# Redesigning a minibinder against a bacterial DUF3750 protein

The target, a bacterial DUF3750 domain-containing protein: MRWALPWLALAAISGCAVLARSDWRQARRDSSGQAPHPGITPEAVVQVYAARAVGWRGVLAVHTWIAVKPSGAPSYTRYEVIGWRVDRGAPAVRVNRAGPDNYWFGSRPRLLADRRGDGVDALIARIEAAVTAYPYGSAYRTWPGPNSNTFTAYIARAVPELRLDLPPTAIGKDFLPGGAVFATSPGGLGVQVSLLGLAGVLVGWEEGVEVNLLGLTFGLDLKEPALKLPAAGRLGVP

The starting binder, 76 residues long: MDDDDDGSSFAMMFLMMLMMPILEAIYKARYEEWRKKNGIDLDDDDIFDRLMNGDDDDDDSEDQEFGALYFASKEI

Predicted complex (target, then binder):
């Protein structure tokens, strides 16, 4: 009886994904109201967001993206990786002029990083240079990567001032460029070992201690105590 | 209470991770086969832009259904 539960769960997940198809087609994709309005915000802004993936993948995973607004700019630029574009021969990185904080097919985005004001224009320039340098511009693989979270983590390592603590649900964040085994952590004050995003350990000031087993991340944040679990994400005191 | 299904729950999560590429491959193959049979160019990507822009398709066409299933099976 117990050994049948994994198969029943797979069947239920598959059925829920099919049934939810029409629901997420109608789902909210408008602004969540979290990003400061450009018309009243002359200062530079950088924000990083996560939202649960569409359908059953949202149980385990988030989609992440980066939004920037230079000083005085009338709008945000949003950078994210979209796998469907790669299958059509388009660049993996999608660049759009609007929607920094939009719902992701019904999933409300969570703000992961928010930098504003002095010095942020220089961060934006470095972010945009890192976007250009992103090595997987024509590749996408949901698991173990490269995917949207691979991209966001790559940018975070290139611009450590973001102090980005990606959630454990950001599957693909540990998929290192070029098959590298060692890197600095996305939070900027840590190091990690990772074998293709499938096995690894990370120790960092922002992230705490994380262990990656086949893409599922378990961890403890020691600075702001929290438990990090697959699916559930970060559980802790703010 | 300590012997609930914690080990079984993590096994389920790992199984879900293993099924990701399999389901993606299945829905990709179905979508590509459908497009080839109907003479639709594989570089036509307006389905994704319609989904992203909130254009509700009142049409239950196979193109929109196969594209949506492939998108849901792939994107994180």
């Amino acid at each position: 009886m117990r050994w049948a539960l994994p198969w029943l769960a797979l069947a239920a997940i598959s059925g829920c994904a099919v049934l939810a198809r029409s629901d997420w087609r109608q789902a909210r994709r408008d602004s969540s109201g979290q990003a400061p309005h450009p018309g009243i915000t002359p200062e530079a802004v950088v924000q990083v967001y996560a939202a649960r993936a569409v359908g059953w993948r949202g149980v385990l995973a988030v989609h992440t993206w980066i939004a920037v607004k230079p000083s005085g700019a009338p709008s945000y630029t949003r950078y994210e990786v979209i796998g469907w574009r790669v299958d059509r021969g388009a660049p993996a990185v999608r660049v759009n002029r609007a929607g920094p904080d939009n719902y992701w097919f019904g999933s409300r985005p969570r703000l992961l990083a928010d930098r504003r004001g002095d010095g942020v224009d220089a961060l934006i320039a470095r972010i945009e240079a890192a976007v250009t340098a992103y090595p997987y511009g024509s590749a996408y693989r949901t698991w173990p990567g490269p995917n949207s979270n691979t991209f966001t983590a790559y940018i975070a390592r290139a611009v450590p001032e973001l102090r980005l603590d990606l959630p454990p649900t950001a599957i693909g964040k540990d998929f290192l460029p070029g098959g590298a085994v060692f890197a600095t952590s996305p939070g900027g004050l840590g190091v990690q070992v990772s074998l293709l995003g499938l096995a690894g350990v990370l120790v960092g000031w922002e992230e705490g201690v994380e262990v990656n087993l086949l893409g599922l991340t378990f961890g403890l944040d020691l600075k702001e105590p929290a438990l990090k679990l697959p699916a559930a994400g970060r559980l802790g005191v703010p | 209470m300590d012997d609930d299904d914690d080990g079984s729950s993590f096994a389920m999560m790992f199984l879900m991770m293993l099924m990701m590429p399999i389901l993606e491959a299945i829905y990709k193959a179905r979508y590509e086969e459908w497009r080839k049979k109907n003479g639709i160019d594989l570089d036509d990507d307006d389905i994704f832009d319609r989904l992203m822009n909130g254009d509700d398709d009142d049409d239950d066409s196979e193109d929109q259904e196969f594209g949506a299933l492939y998108f849901a099976s792939k994107e994180i």

The binder's first helix lay along a hydrophobic stretch of the target that included W56, L60, W143 and L216. Its second and third helices met target W24, W84 and F105, and its C-terminus reached in beside target Y140 and S148. All structures and binding effects described here were computed, and none was measured in a laboratory.

## I76→N

With I76→N, the binder was predicted to bind more loosely than the starting design. The terminal isoleucine had rested against target A53, R57, A61 and I171, among others, while its backbone hydrogen-bonded to target H63, Y140 and S148. The mutant could not be placed reliably, suggesting that a small polar amide was a poor substitute for that nonpolar bulk. Isoleucine stayed.

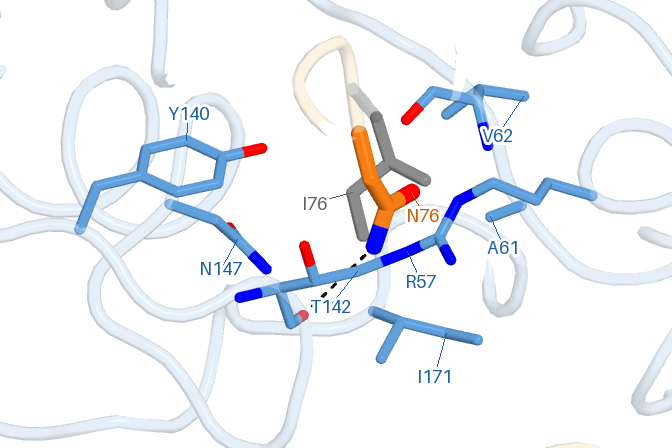
I76→N near target R57, A61, Y140 and I171, with the old side chain gray, the new one orange and target residues blue. Dashes in these pictures mark polar contacts in a single prediction; the description keeps to bonds found in a majority of the models.

## D45→P/L51→W

Predicted recognition of the target was about equal to that of the starting design. In the second helix, P45 touched target A90, where aspartate had made no steady contact. W51 only grazed target W24, giving up leucine's contact with target F105, while binder D46 gained salt bridges to target R85 and R97. Gains and losses may have cancelled, and neither replacement was kept.

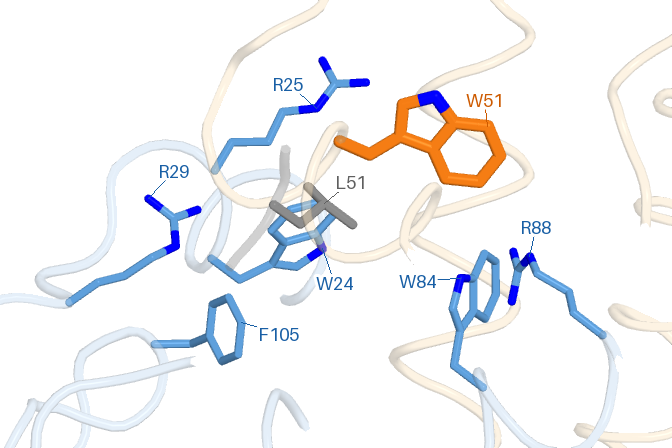
L51→W among target W24, R25, R29 and F105.

## F10→T/E24→Y

The computed effect of F10→T/E24→Y was a large drop in binding. In the first helix, F10 had lain against target F218, and E24 had hydrogen-bonded to target T142. The mutant had no dependable pose, so the loss could not be assigned to either the missing aromatic ring or the missing carboxylate. Both replacements were discarded.

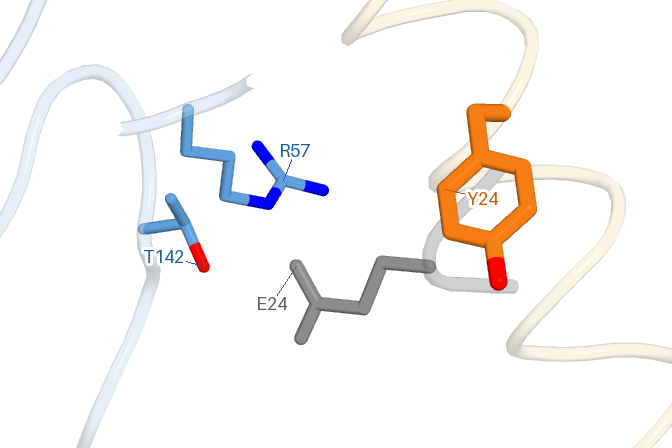
E24→Y laid onto the earlier design's pose, beside target R57 and T142.

## M13→Q/M17→L

With M13→Q/M17→L, the binder likely ranked above the starting design. Q13 kept methionine's contacts with target L60 and P230 and added A231. L17 held on to target W143 and L216 and picked up L214, while leaving L60, I171 and G215. Leucine is less flexible than methionine and may have settled more readily on this greasy surface, though neither replacement was tested alone. This mutant became the best design so far.

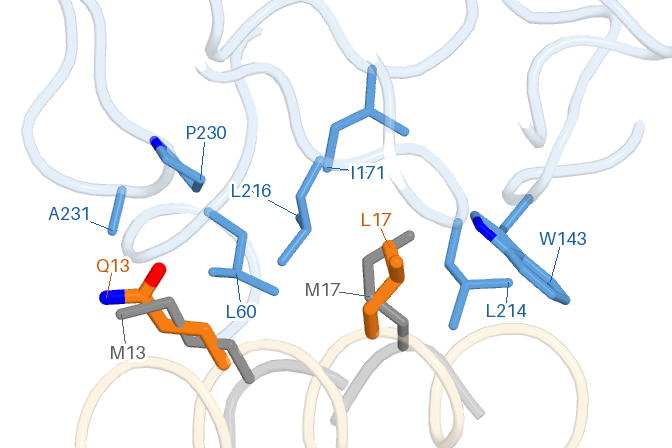
M13→Q and M17→L with target L60, W143, L214, L216, P230 and A231.

## Q13→D/F14→M

This mutant was predicted to bind far less tightly than the best design so far. The shorter D13 reached only target L60, losing P230 and A231, and put a charge beside nonpolar residues. M14 kept target L214 and L216 but lost phenylalanine's contacts with L213 and F218. Either loss could have mattered, and the pair was dropped.

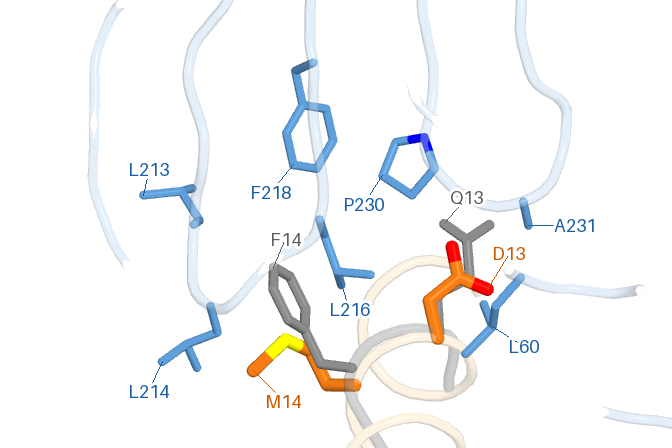
Q13→D and F14→M near target L60, L213, F218 and P230.

## L17→I/Y70→R

With L17→I/Y70→R, the modelled binder held the target more loosely. I17 traded target L214 for I171 and G215. In the third helix, R70 stayed against target W84 and added a salt bridge to D87. These contacts did not explain the decline, although β-branched isoleucine generally suits a helix less well than leucine. Neither replacement was kept.

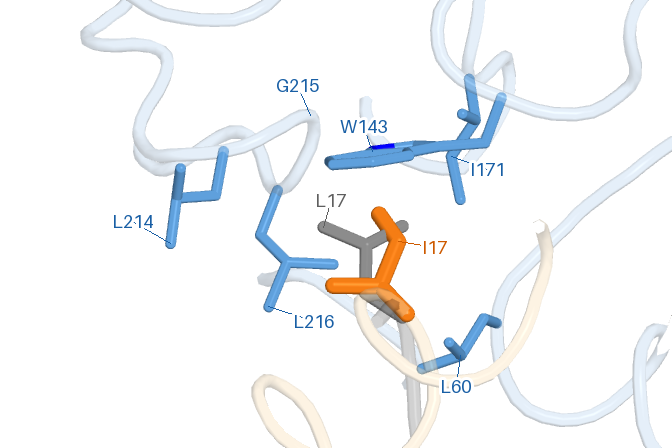
L17→I among target W143, I171, L214, G215 and L216.

## L17→F

Predicted recognition with L17→F was much poorer than in the best design so far. Leucine had fitted against target W143, L214 and L216, whereas the mutant gave no trustworthy pose. Since methionine, leucine and isoleucine had all been accommodated here, the rigid ring was probably too bulky. Leucine stayed.

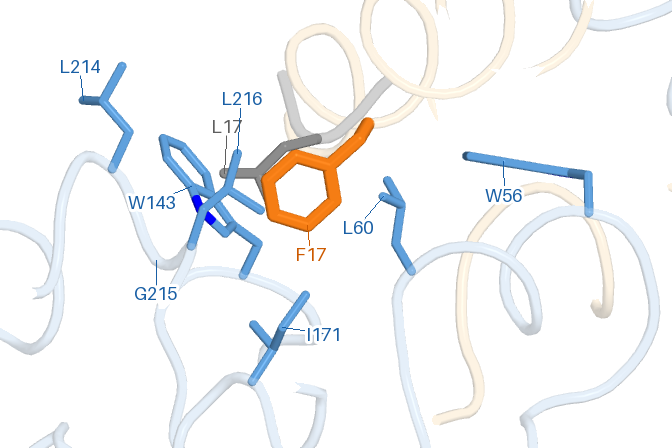
L17→F with target L60, W143, L214 and L216.

## S8→G

S8→G had little effect on computed binding. Neither serine nor glycine made steady contact with the target from this spot early in the first helix, which probably explained the indifference. Serine was retained.

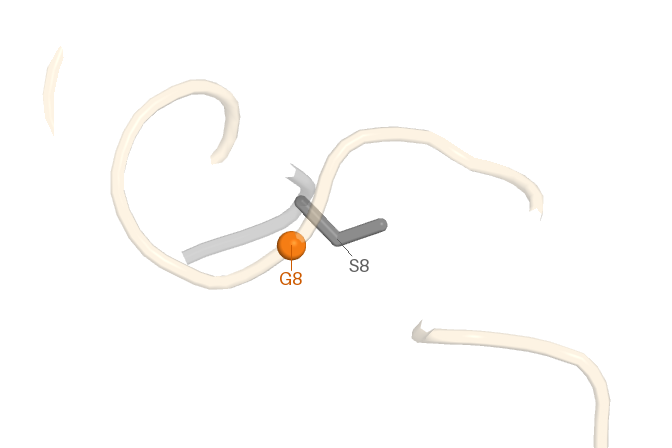
S8→G, with no target residue close enough to be drawn.

## D5→L/E75→M

With D5→L/E75→M, the binder likely ranked above the best design so far. Position 5, in the N-terminal loop, had no steady contact before or after. Near the C-terminus, E75 had hydrogen-bonded to the backbone of target G83 and W84. M75 instead nestled among target W24, W84, W104 and F105, its backbone bonded to target H63, and the whole pose shifted. A flexible sulfur-containing side chain suits such an aromatic pocket, making it the likelier cause, but it was not isolated. Both replacements were carried forward.

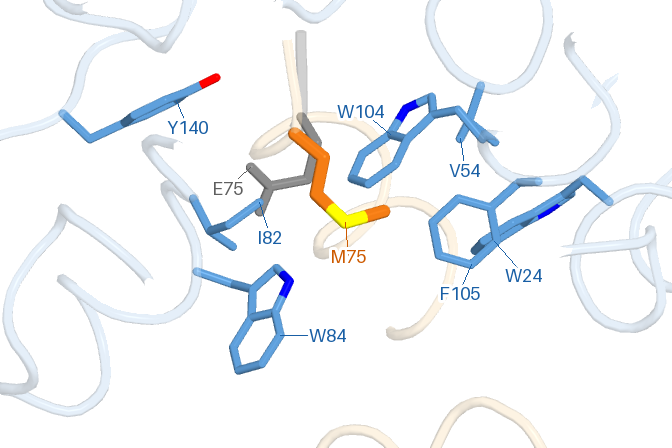
E75→M among target W24, W84, W104 and F105.

## L69→Q

Taken alone, L69→Q was predicted to tighten binding further. In the third helix, leucine had just brushed target A17, and glutamine brushed R21 and R57 as well. An amide may be more comfortable beside those arginines, but such faint contacts, with mixed changes elsewhere, did not really explain the gain. This mutant became the best design so far.

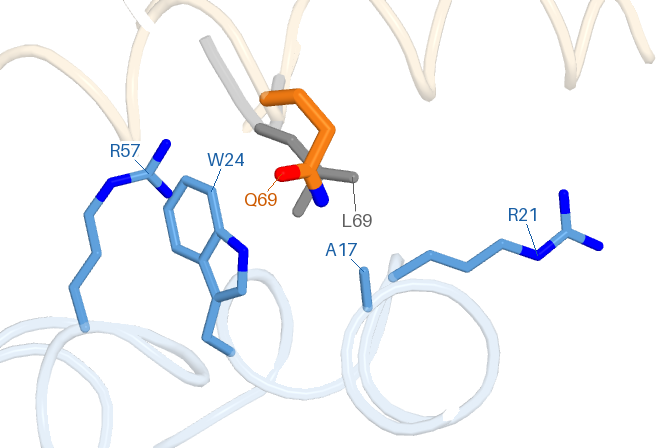
L69→Q near target A17, R21, W24 and R57.

## Y70→F/F71→Y

With Y70→F/F71→Y, the binder was expected to bind more loosely. Both rings remained against target W84, but F70 lacked the hydroxyl that had hydrogen-bonded to target D87, and the new hydroxyl on Y71 found no target partner. The lost bond was a plausible cause, though the replacements were not separated. Both were discarded.

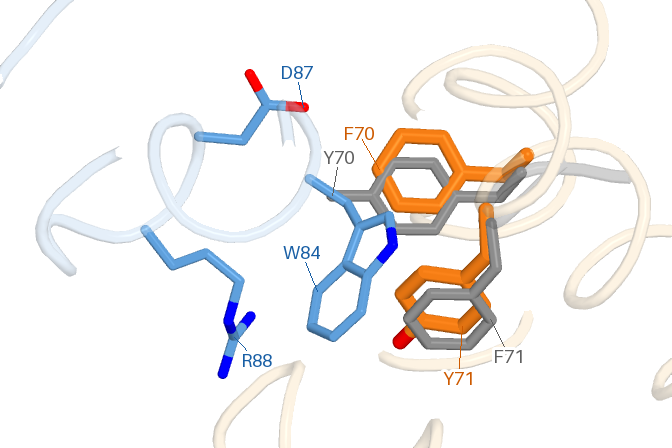
Y70→F and F71→Y beside target W84, D87 and R88.

## S73→D/M75→R

Modelled recognition with S73→D/M75→R was far poorer than in the best design so far. The backbone of S73 had bonded to target T142, and M75 had occupied the aromatic pocket. No reliable pose emerged. Burying arginine's charge could have been costly, but the aspartate may also have contributed. Neither was kept.

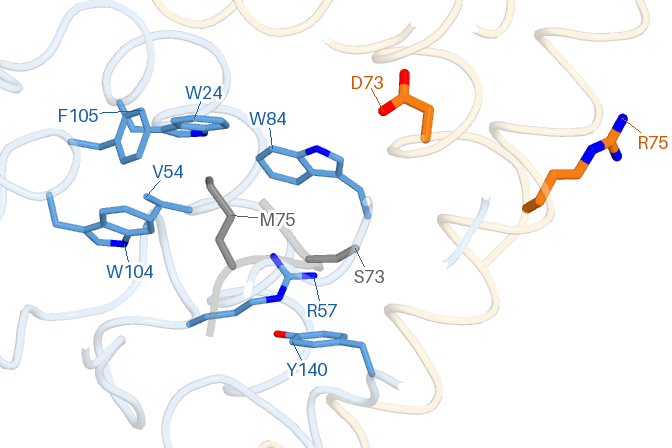
S73→D and M75→R laid onto the earlier design's pose, near target W24, R57, W84 and F105.

## K74→R/M75→D

The computed effect of K74→R/M75→D was a large loss of binding. R74 preserved lysine's salt bridge to target D87 but lost the backbone hydrogen bond to target G83. D75 left the pocket and bonded to the backbone of target G83 and W84, much as glutamate had, and the pose shifted. Vacating the pocket was a likely cost, although arginine's share was unknown. The pair was dropped.

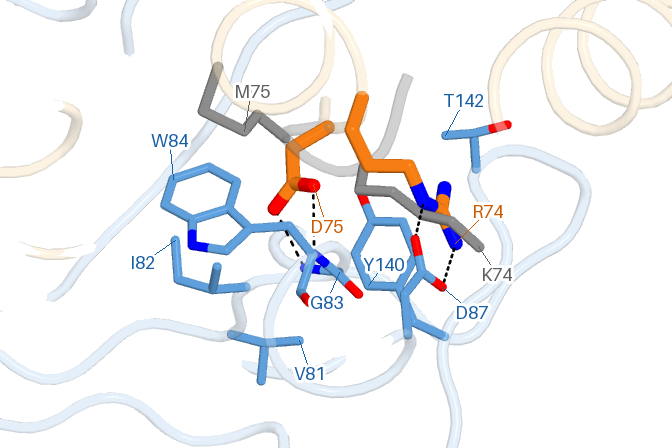
K74→R and M75→D with target G83, W84, D87 and Y140.

## L15→A

With L15→A, the binder likely ranked alongside the best design so far. Leucine had only skimmed target A9, and alanine touched target L10 instead. A large side chain seemed unnecessary at this edge of the first helix. The replacement was not adopted.

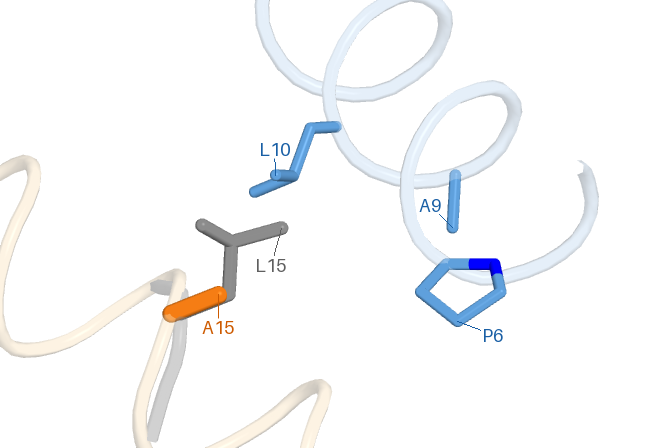
L15→A near target P6, A9 and L10.

## A72→I

Taken alone, A72→I was predicted to leave binding about the same. Isoleucine kept alanine's contact with target W24 and added V54, but binder M75 lost touch with that tryptophan. The extra bulk may simply have redistributed the packing. Alanine stayed.

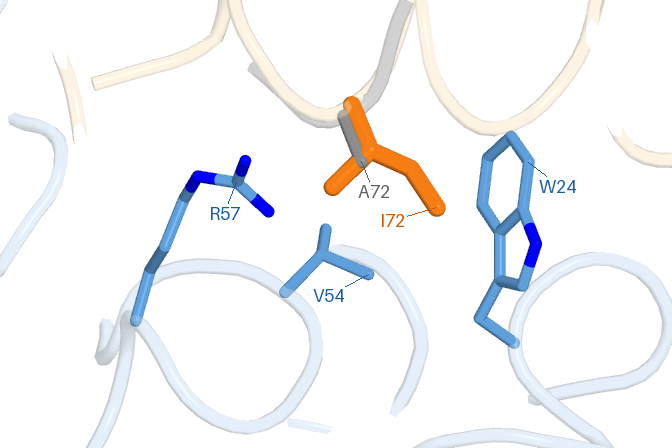
A72→I beside target W24, V54 and R57.

## M19→Q

With M19→Q, the modelled binder bound much as before. Methionine had lightly touched target I13 and W56, whereas glutamine rested on target L10. This peripheral position apparently tolerated a polar group, but the replacement was not carried forward.

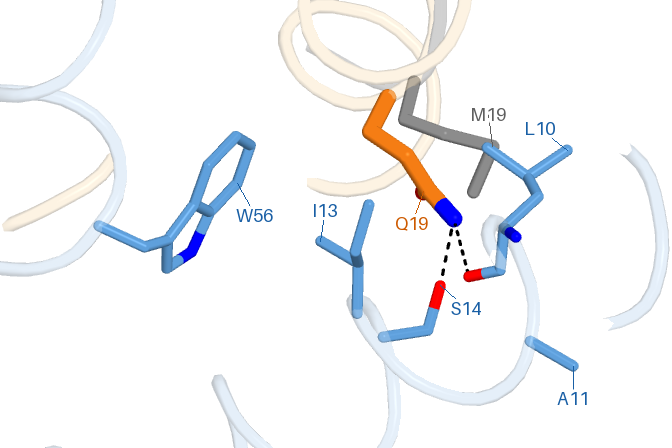
M19→Q near target L10, I13 and W56.

## The final design and what the target favors

The best design overall carried D5→L/M13→Q/M17→L/L69→Q/E75→M: MDDDLDGSSFAMQFLMLLMMPILEAIYKARYEEWRKKNGIDLDDDDIFDRLMNGDDDDDDSEDQEFGAQYFASKMI

It was predicted to bind far better than the starting design, with a confidently modelled interface.

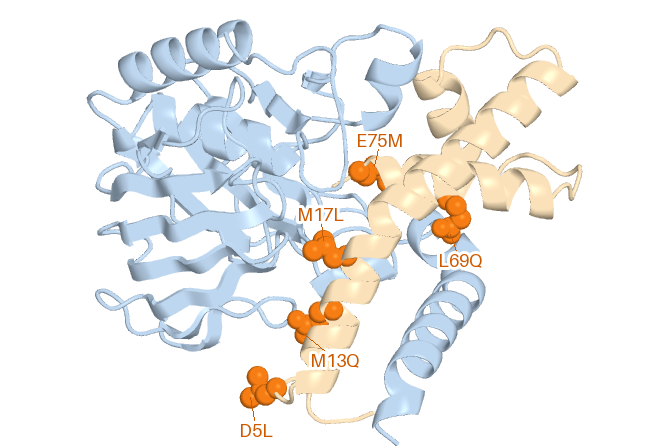
The final complex, with the target pale blue, the binder pale orange and side chains that differ from the start as orange spheres.

The predictions favored a first helix with phenylalanines at 10 and 14 against the target's patch from L213 to F218, glutamine at 13 reaching target P230, and leucine at 17 on target W143. At the C-terminus they favored methionine at 75 in the aromatic pocket and isoleucine at 76 against target R57 and A61. Binder E24 supplied hydrogen bonds to target T142, Y70 and K74 engaged target D87, and glutamine was preferred to leucine at 69. Most of these preferences came from paired replacements, and only those at 17, 69 and 76 had support from single ones.

The predictions argued against phenylalanine at 17 and asparagine at 76 and, less directly, against a charge at 13 or 75 or removing the hydroxyl of Y70. Binder positions 8, 15, 19 and 72 tolerated the replacements tried, with no clear predicted gain.